The target is the nickel-type superoxide dismutase maturation protease from Chloroflexota, possibly just one domain of it, and the binder is a nanobody.

Target sequence: MLAARVAERVRITGPSMEPVLRDGDRVLVNRLAYLLRRPRPGEVVLARVSTVPGGVTVKRIAAVEGSGHLILLGDNRAQSTDSRHFGAVPPRAVVGRVWYRYWPPQRRGRLPRPAVHAPATAPTRGGTTAGVAAPAGPAIMTVAGAEGPKRE

Starting nanobody: QVQLVESGGGLVQAGGSLTLSCVASGRTSSIFEMGWFRQAPGKEREFVAAIVVGIGMPNYADSVKGRFTISRDDAKNTVYLQMNSLKPEETAVYYCAAASPPRDYRRPEGYKYWGQGTQVTVSS

Every structure and every binding effect described here was computed, not measured at the bench.

The first variant carries two edits in CDR3: P to D at position 102 and Y to N at position 105. In the starting design, the template for now, P102 rests against I71 of the target, and Y105 lies against the target's R77. The pair's effect on binding is predicted to be strongly unfavorable, so the template stays. The model finds no placement reliable enough to show new contacts. A likely reason is that an acidic side chain is a poor partner for the greasy I71, while asparagine lacks the ring that covered R77.

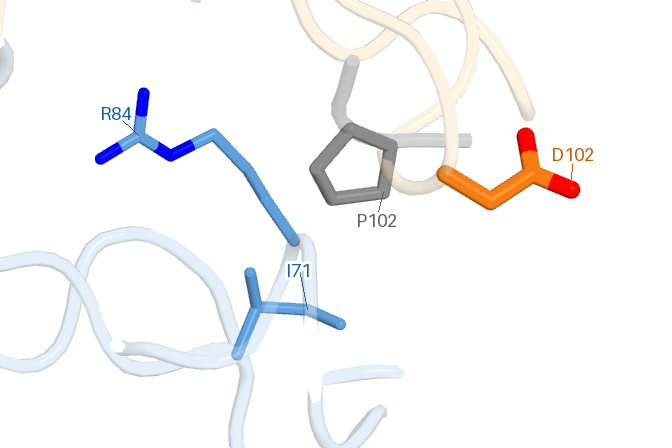
The P102D edit laid onto the earlier design's pose, with the old side chain in gray, the new one in orange and the target's I71 and R84 in blue. The close-ups each come from a single predicted structure, whose polar contacts are dashed; some don't hold up in repeat predictions, and the text doesn't count them.

The second variant combines F to L at position 32, in CDR1, with P to Q at position 102. F32 sits in an apolar patch made by the target's A62, I71 and L73; P102 again touches I71. Predicted affinity: a loss, though a less drastic one than before, and the template is kept. The pose shifts. L32 still reaches A62 and I71 but not L73, Q102 only grazes R84, and Y105 gains contact with R84. Probably the smaller leucine and the polar glutamine together give up apolar contact.

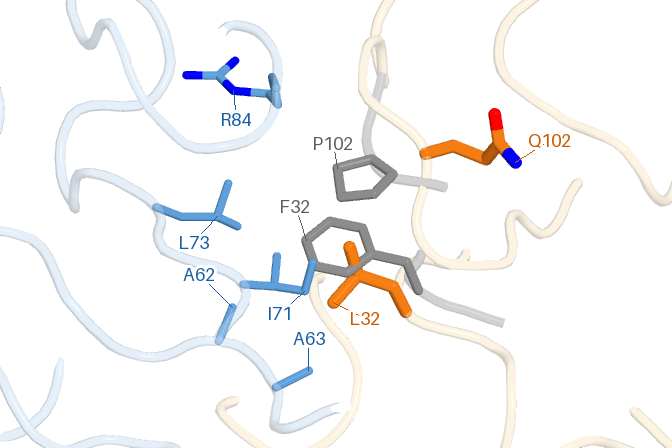
The F32L and P102Q edits near the target's A62, A63, I71, L73 and R84.

Next come I to L at position 55, in CDR2, and Y to D at position 105. I55 nestles against the target's P41 and A62, and Y105 covers R77. A binder given both edits will likely bind the target much worse, so neither is adopted. No dependable pose emerges. Aspartate could in principle attract the positive R77, so charge alone evidently doesn't replace what tyrosine offers; its lost ring is the likelier problem.

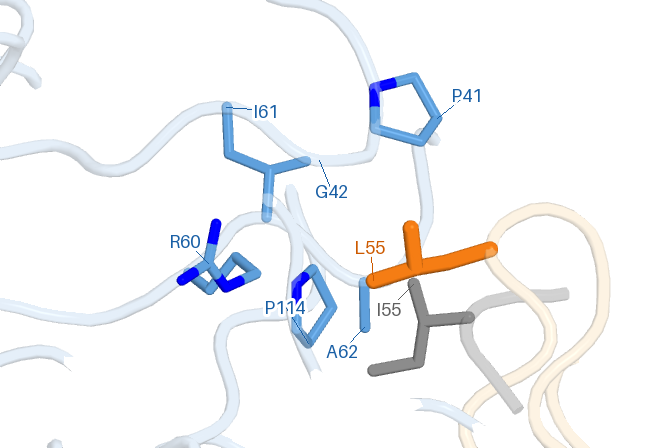
The I55L edit beside the target's P41, G42, R60, I61, A62 and P114.

Another variant has G to F at position 56, in CDR2, and Y to Q at position 105. G56 makes only a glancing contact with the target's A115, while Y105 holds its place against R77. Together the edits are predicted to weaken affinity for the target severely, and the template is unchanged. The new contacts can't be read with confidence, but a large ring where there was no side chain at all may well crowd the surface near A115.

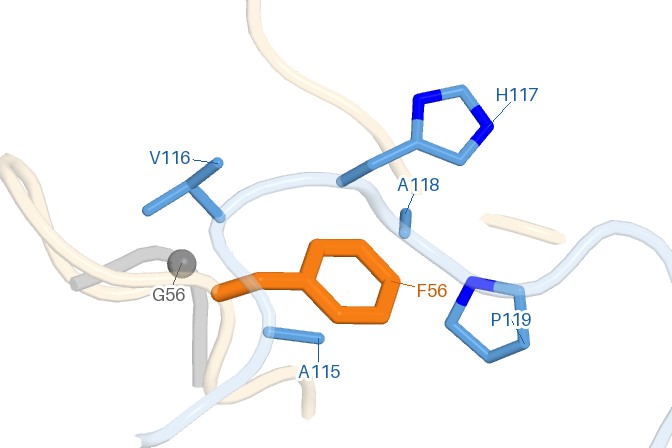
The G56F edit laid onto the earlier design's pose, near the target's A115, V116, H117, A118 and P119.

Position 56 appears again, now as G to S, alongside P to F at position 102. The glycine is lightly placed at A115 and the proline touches I71. This variant is expected to associate with the target far less readily than the template, which therefore stands. The predicted pose is too uncertain to interpret. Phenylalanine is apolar enough for I71, so its size is the more plausible difficulty.

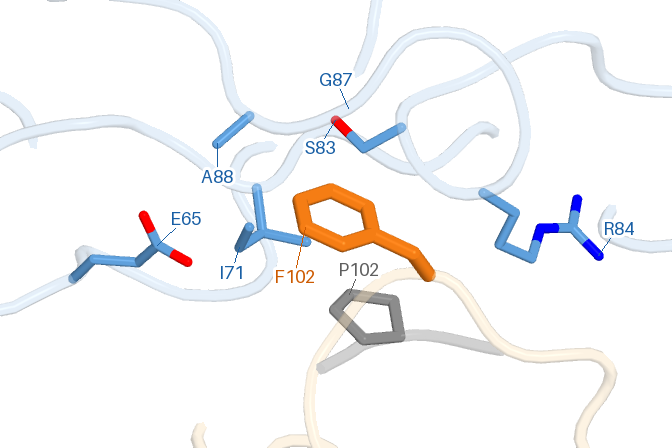
The P102F edit among the target's E65, I71, S83, R84, G87 and A88.

The same P to F at position 102 then appears with Y to W at position 105. The old residues touch I71 and R77 of the target, respectively. The combined effect on binding is predicted to be highly unfavorable, and the template remains. Again the model commits to no clear arrangement. Both replacements are aromatic and both are bulkier than what they replace, so crowding is a reasonable guess.

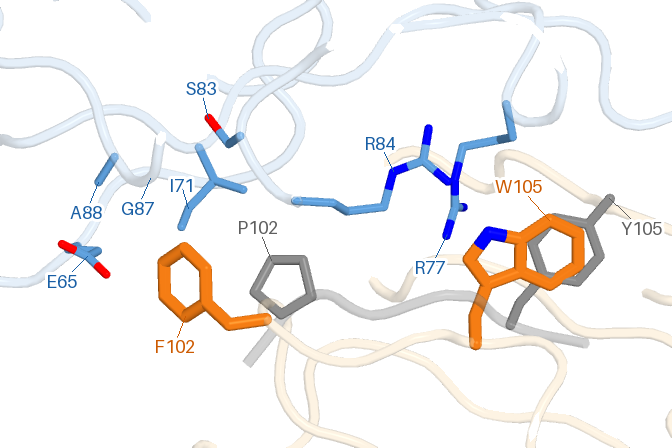
The P102F and Y105W edits near the target's E65, I71, R77, S83, R84, G87 and A88.

Now V to S at position 52, in CDR2, is paired with Y to I at position 105. V52 lies at the edge of contact with the target's A62, L73 and R77; Y105 is the fuller partner of R77. Predicted affinity: a large loss, with no change of template. The new interface stays unresolved. Serine is smaller and more polar than valine, which suits A62 and L73 less well, and isoleucine has no aromatic ring to offer R77.

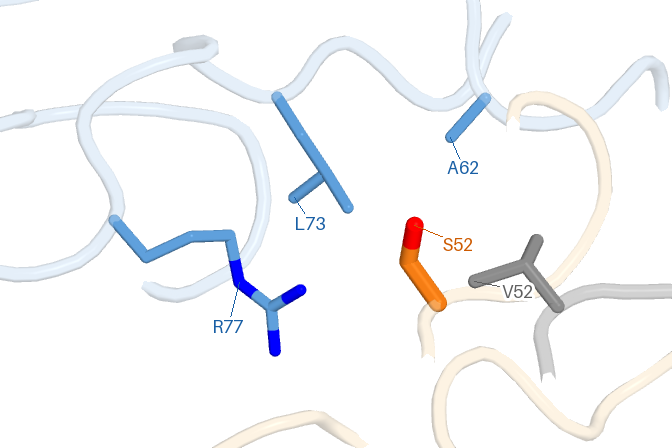
The V52S edit beside the target's A62, L73 and R77.

F to N at position 32 comes next, with Y to V at position 105. The phenylalanine fills the patch of A62, I71 and L73, and the tyrosine lies on R77. With these two edits the binder will likely bind the target much worse, so they are dropped. There is no trustworthy pose to inspect, but a polar asparagine should be a poor match for that apolar patch.

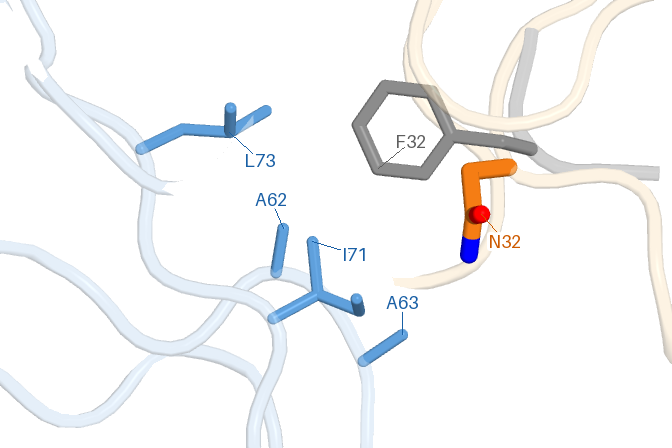
The F32N edit facing the target's A62, A63, I71 and L73.

Two further CDR3 edits go in together: P to L at position 101 and R to Y at position 103. P101 has no lasting contact with the target, and R103 comes only loosely near R77 and R84. The combination is predicted to improve affinity for the target, and this variant becomes the template. The pose shifts: Y103 makes a hydrogen bond to R77 through its backbone, and M57 in CDR2 gains contact with L73. L101 still touches nothing steadily. Removing an arginine from beside two target arginines probably relieves repulsion, though the edits can't be separated.

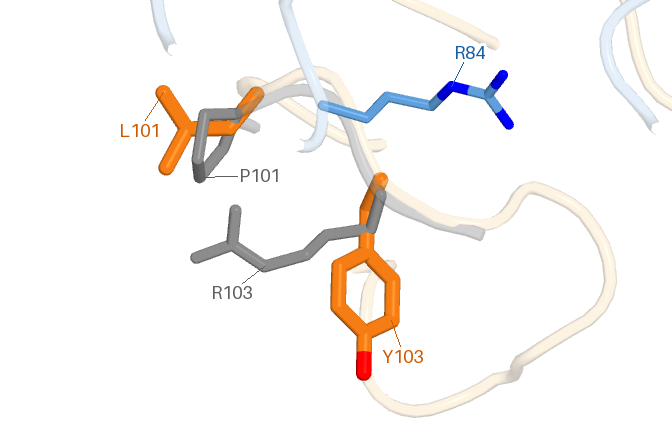
The P101L and R103Y edits near the target's R84.

On this new template, P to W at position 102 joins Y to W at position 105. The old pair still touches I71 and R77. The variant is predicted to associate with the target far less readily than the template, and it is set aside. Yet W102 touches I71, S83, R84 and G87, W105 keeps R77, and N59 gains R77. Y103, however, loses its backbone hydrogen bond to R77. Bulk that shifts the whole pose may cost more than the added contacts return.

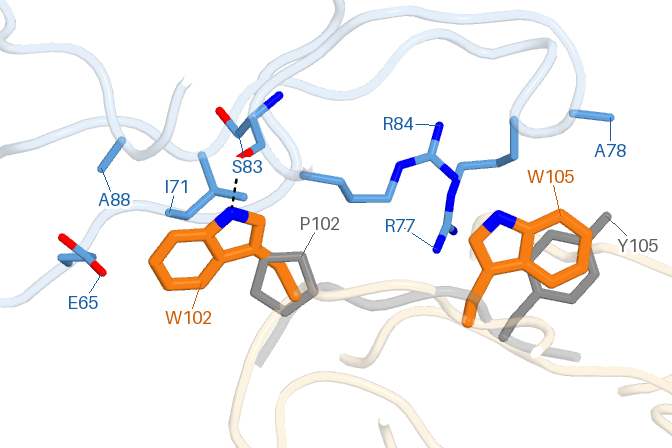
The P102W and Y105W edits among the target's E65, I71, R77, A78, S83, R84 and A88.

G to M at position 56 now accompanies Y to Q at position 105. G56 skims A115, and Y105 rests on R77. The effect on binding is predicted to be strongly unfavorable, leaving the template in place. M56 still only skims A115, while Q105 both touches R77 and hydrogen-bonds to it. M57 loses its contact with R77. That one loss seems too small to explain so large a drop, and the contacts offer no better answer.

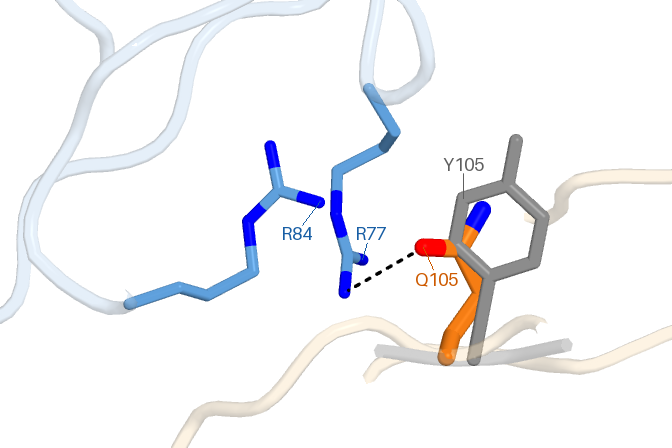
The Y105Q edit near the target's R77 and R84.

In CDR1, F to Y at position 32 is joined by E to I at position 33. F32 now touches A62, A63, I71 and L73, and E33 forms a salt bridge with R77. Predicted affinity: a steep loss, so both original residues stay. The pose is not reliable, but isoleucine carries no charge and can't keep the salt bridge, which is probably a serious cost.

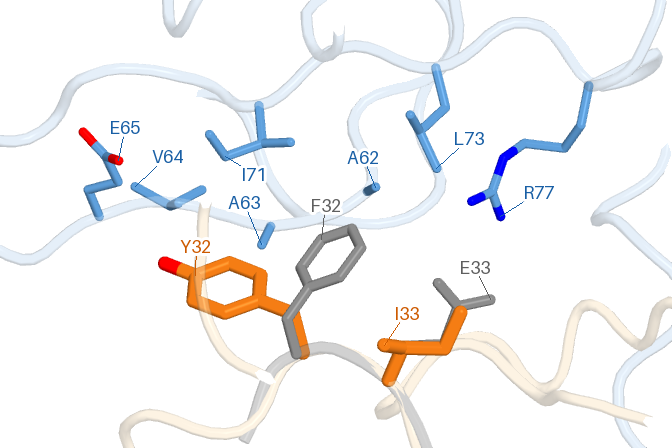
The F32Y and E33I edits laid onto the earlier design's pose, near the target's A62, A63, V64, E65, I71, L73 and R77.

Two CDR2 edits follow: V to E at position 53 and N to R at position 59. V53 lightly meets A62, and N59 lightly meets R77. If the binder is given both, it will likely bind the target much worse, and the template holds. No firm contacts can be assigned. A charged glutamate suits A62 poorly, and an arginine near R77 invites repulsion.

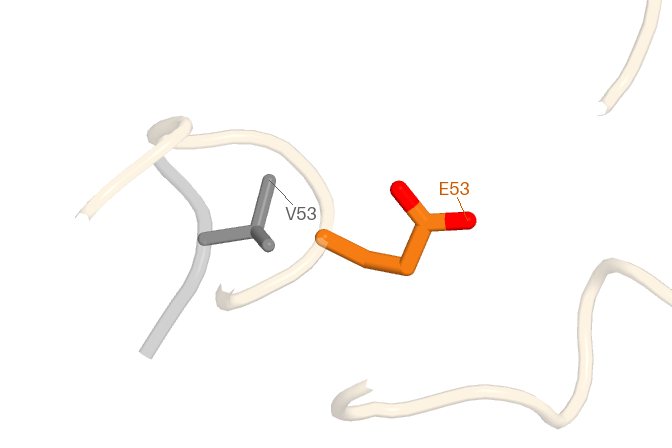
The V53E edit, with no target residue close enough to be drawn.

F to L at position 32 returns, this time with P to T at position 58 in CDR2. F32 covers A62, A63, I71 and L73; P58 merely brushes A115. The pair is predicted to improve affinity for the target, and it is carried forward. L32 keeps only A63, but T58 forms a backbone-to-backbone hydrogen bond with A115. As the pose shifts, I55 gains G42 and L101 gains L73 and R84, while P102 loses I71 and Y103 its backbone bond to R77. Proline lacks the backbone NH that threonine has, which may help here.

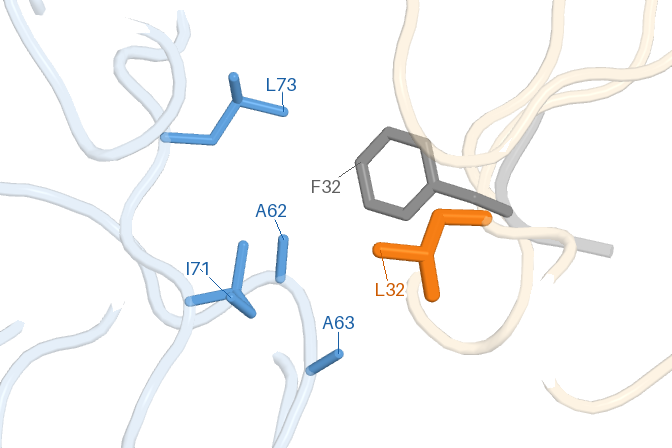
The F32L edit beside the target's A62, A63, I71 and L73.

Back in CDR3, S to R at position 100 is combined with Y to W at position 111. Neither old residue has a steady contact with the target. This variant is predicted to associate with the target more readily than the template, and it takes over that role. R100 forms a salt bridge with E65, a natural match of opposite charges and the likely source of the gain. W111 still touches nothing steadily, so its part is unclear.

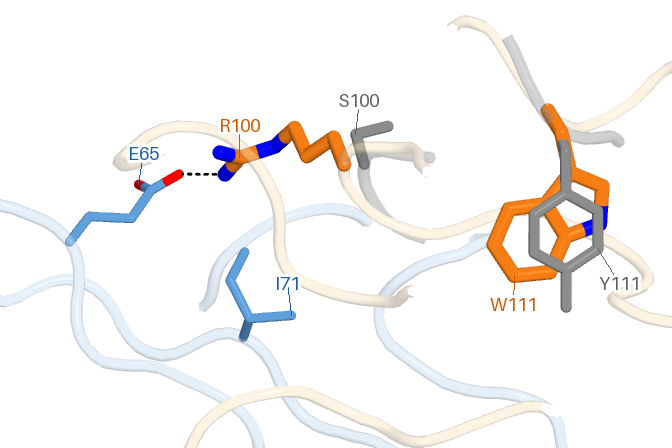
The S100R and Y111W edits near the target's E65 and I71.

M to R at position 57 and T to Q at position 58 are tried on that template. M57 touches L73 and D75, and T58 now rests against H117. The effect on binding is predicted to be deeply unfavorable, so neither edit is kept. R57 hydrogen-bonds to the backbone of D75, and Q58 moves to V116, but the pose shifts and L101 loses L73. Trading apolar methionine for a charged side chain probably sacrifices the fit with L73.

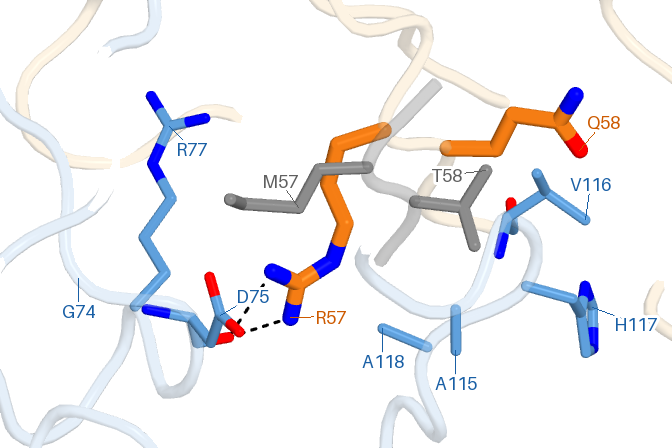
The M57R and T58Q edits near the target's G74, D75, R77, A115, V116, H117 and A118.

The best design overall is therefore the one with S100R and Y111W added to F32L, P58T, P101L and R103Y. It is predicted to bind far better than the starting nanobody.

Final nanobody: QVQLVESGGGLVQAGGSLTLSCVASGRTSSILEMGWFRQAPGKEREFVAAIVVGIGMTNYADSVKGRFTISRDDAKNTVYLQMNSLKPEETAVYYCAAARLPYDYRRPEGWKYWGQGTQVTVSS

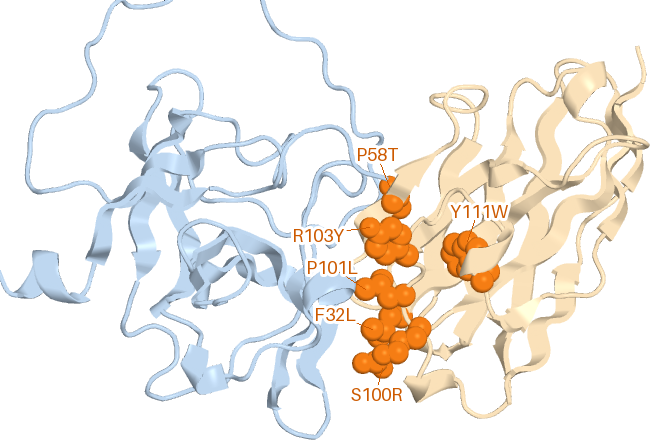
The whole final complex, with the target in pale blue, the binder in pale orange and the side chains that differ from the start as orange spheres.

What does this target want from a binder? The predictions favor an apolar CDR1 residue at position 32, facing A63 and I71. Leucine serves in the final design, although it also appeared in a losing pair, so its value depends on its company. E33 next to it should keep its negative charge for R77. In CDR2, apolar I55 and M57 suit P41, G42, A62 and L73, and T58 sits well by H117. Position 56 is best left as glycine: serine, methionine and phenylalanine all came with heavy predicted losses, though always beside a second edit.

In CDR3, the predictions favor a positive charge at position 100 to meet E65, leucine at 101 against L73 and R84, and tyrosine at 103 by R84 and H85. P102 and Y105 look best untouched. Polar and bulky replacements at 102 all fared worse, as did every substitute at 105, even those that kept contact with R77; but each was tested in a pair, so the blame can't be fully assigned. Above all, avoid placing polar or charged groups against the apolar patch, adding positive charge near R77 and R84, and counting new contacts as gains when the pose has moved to make them.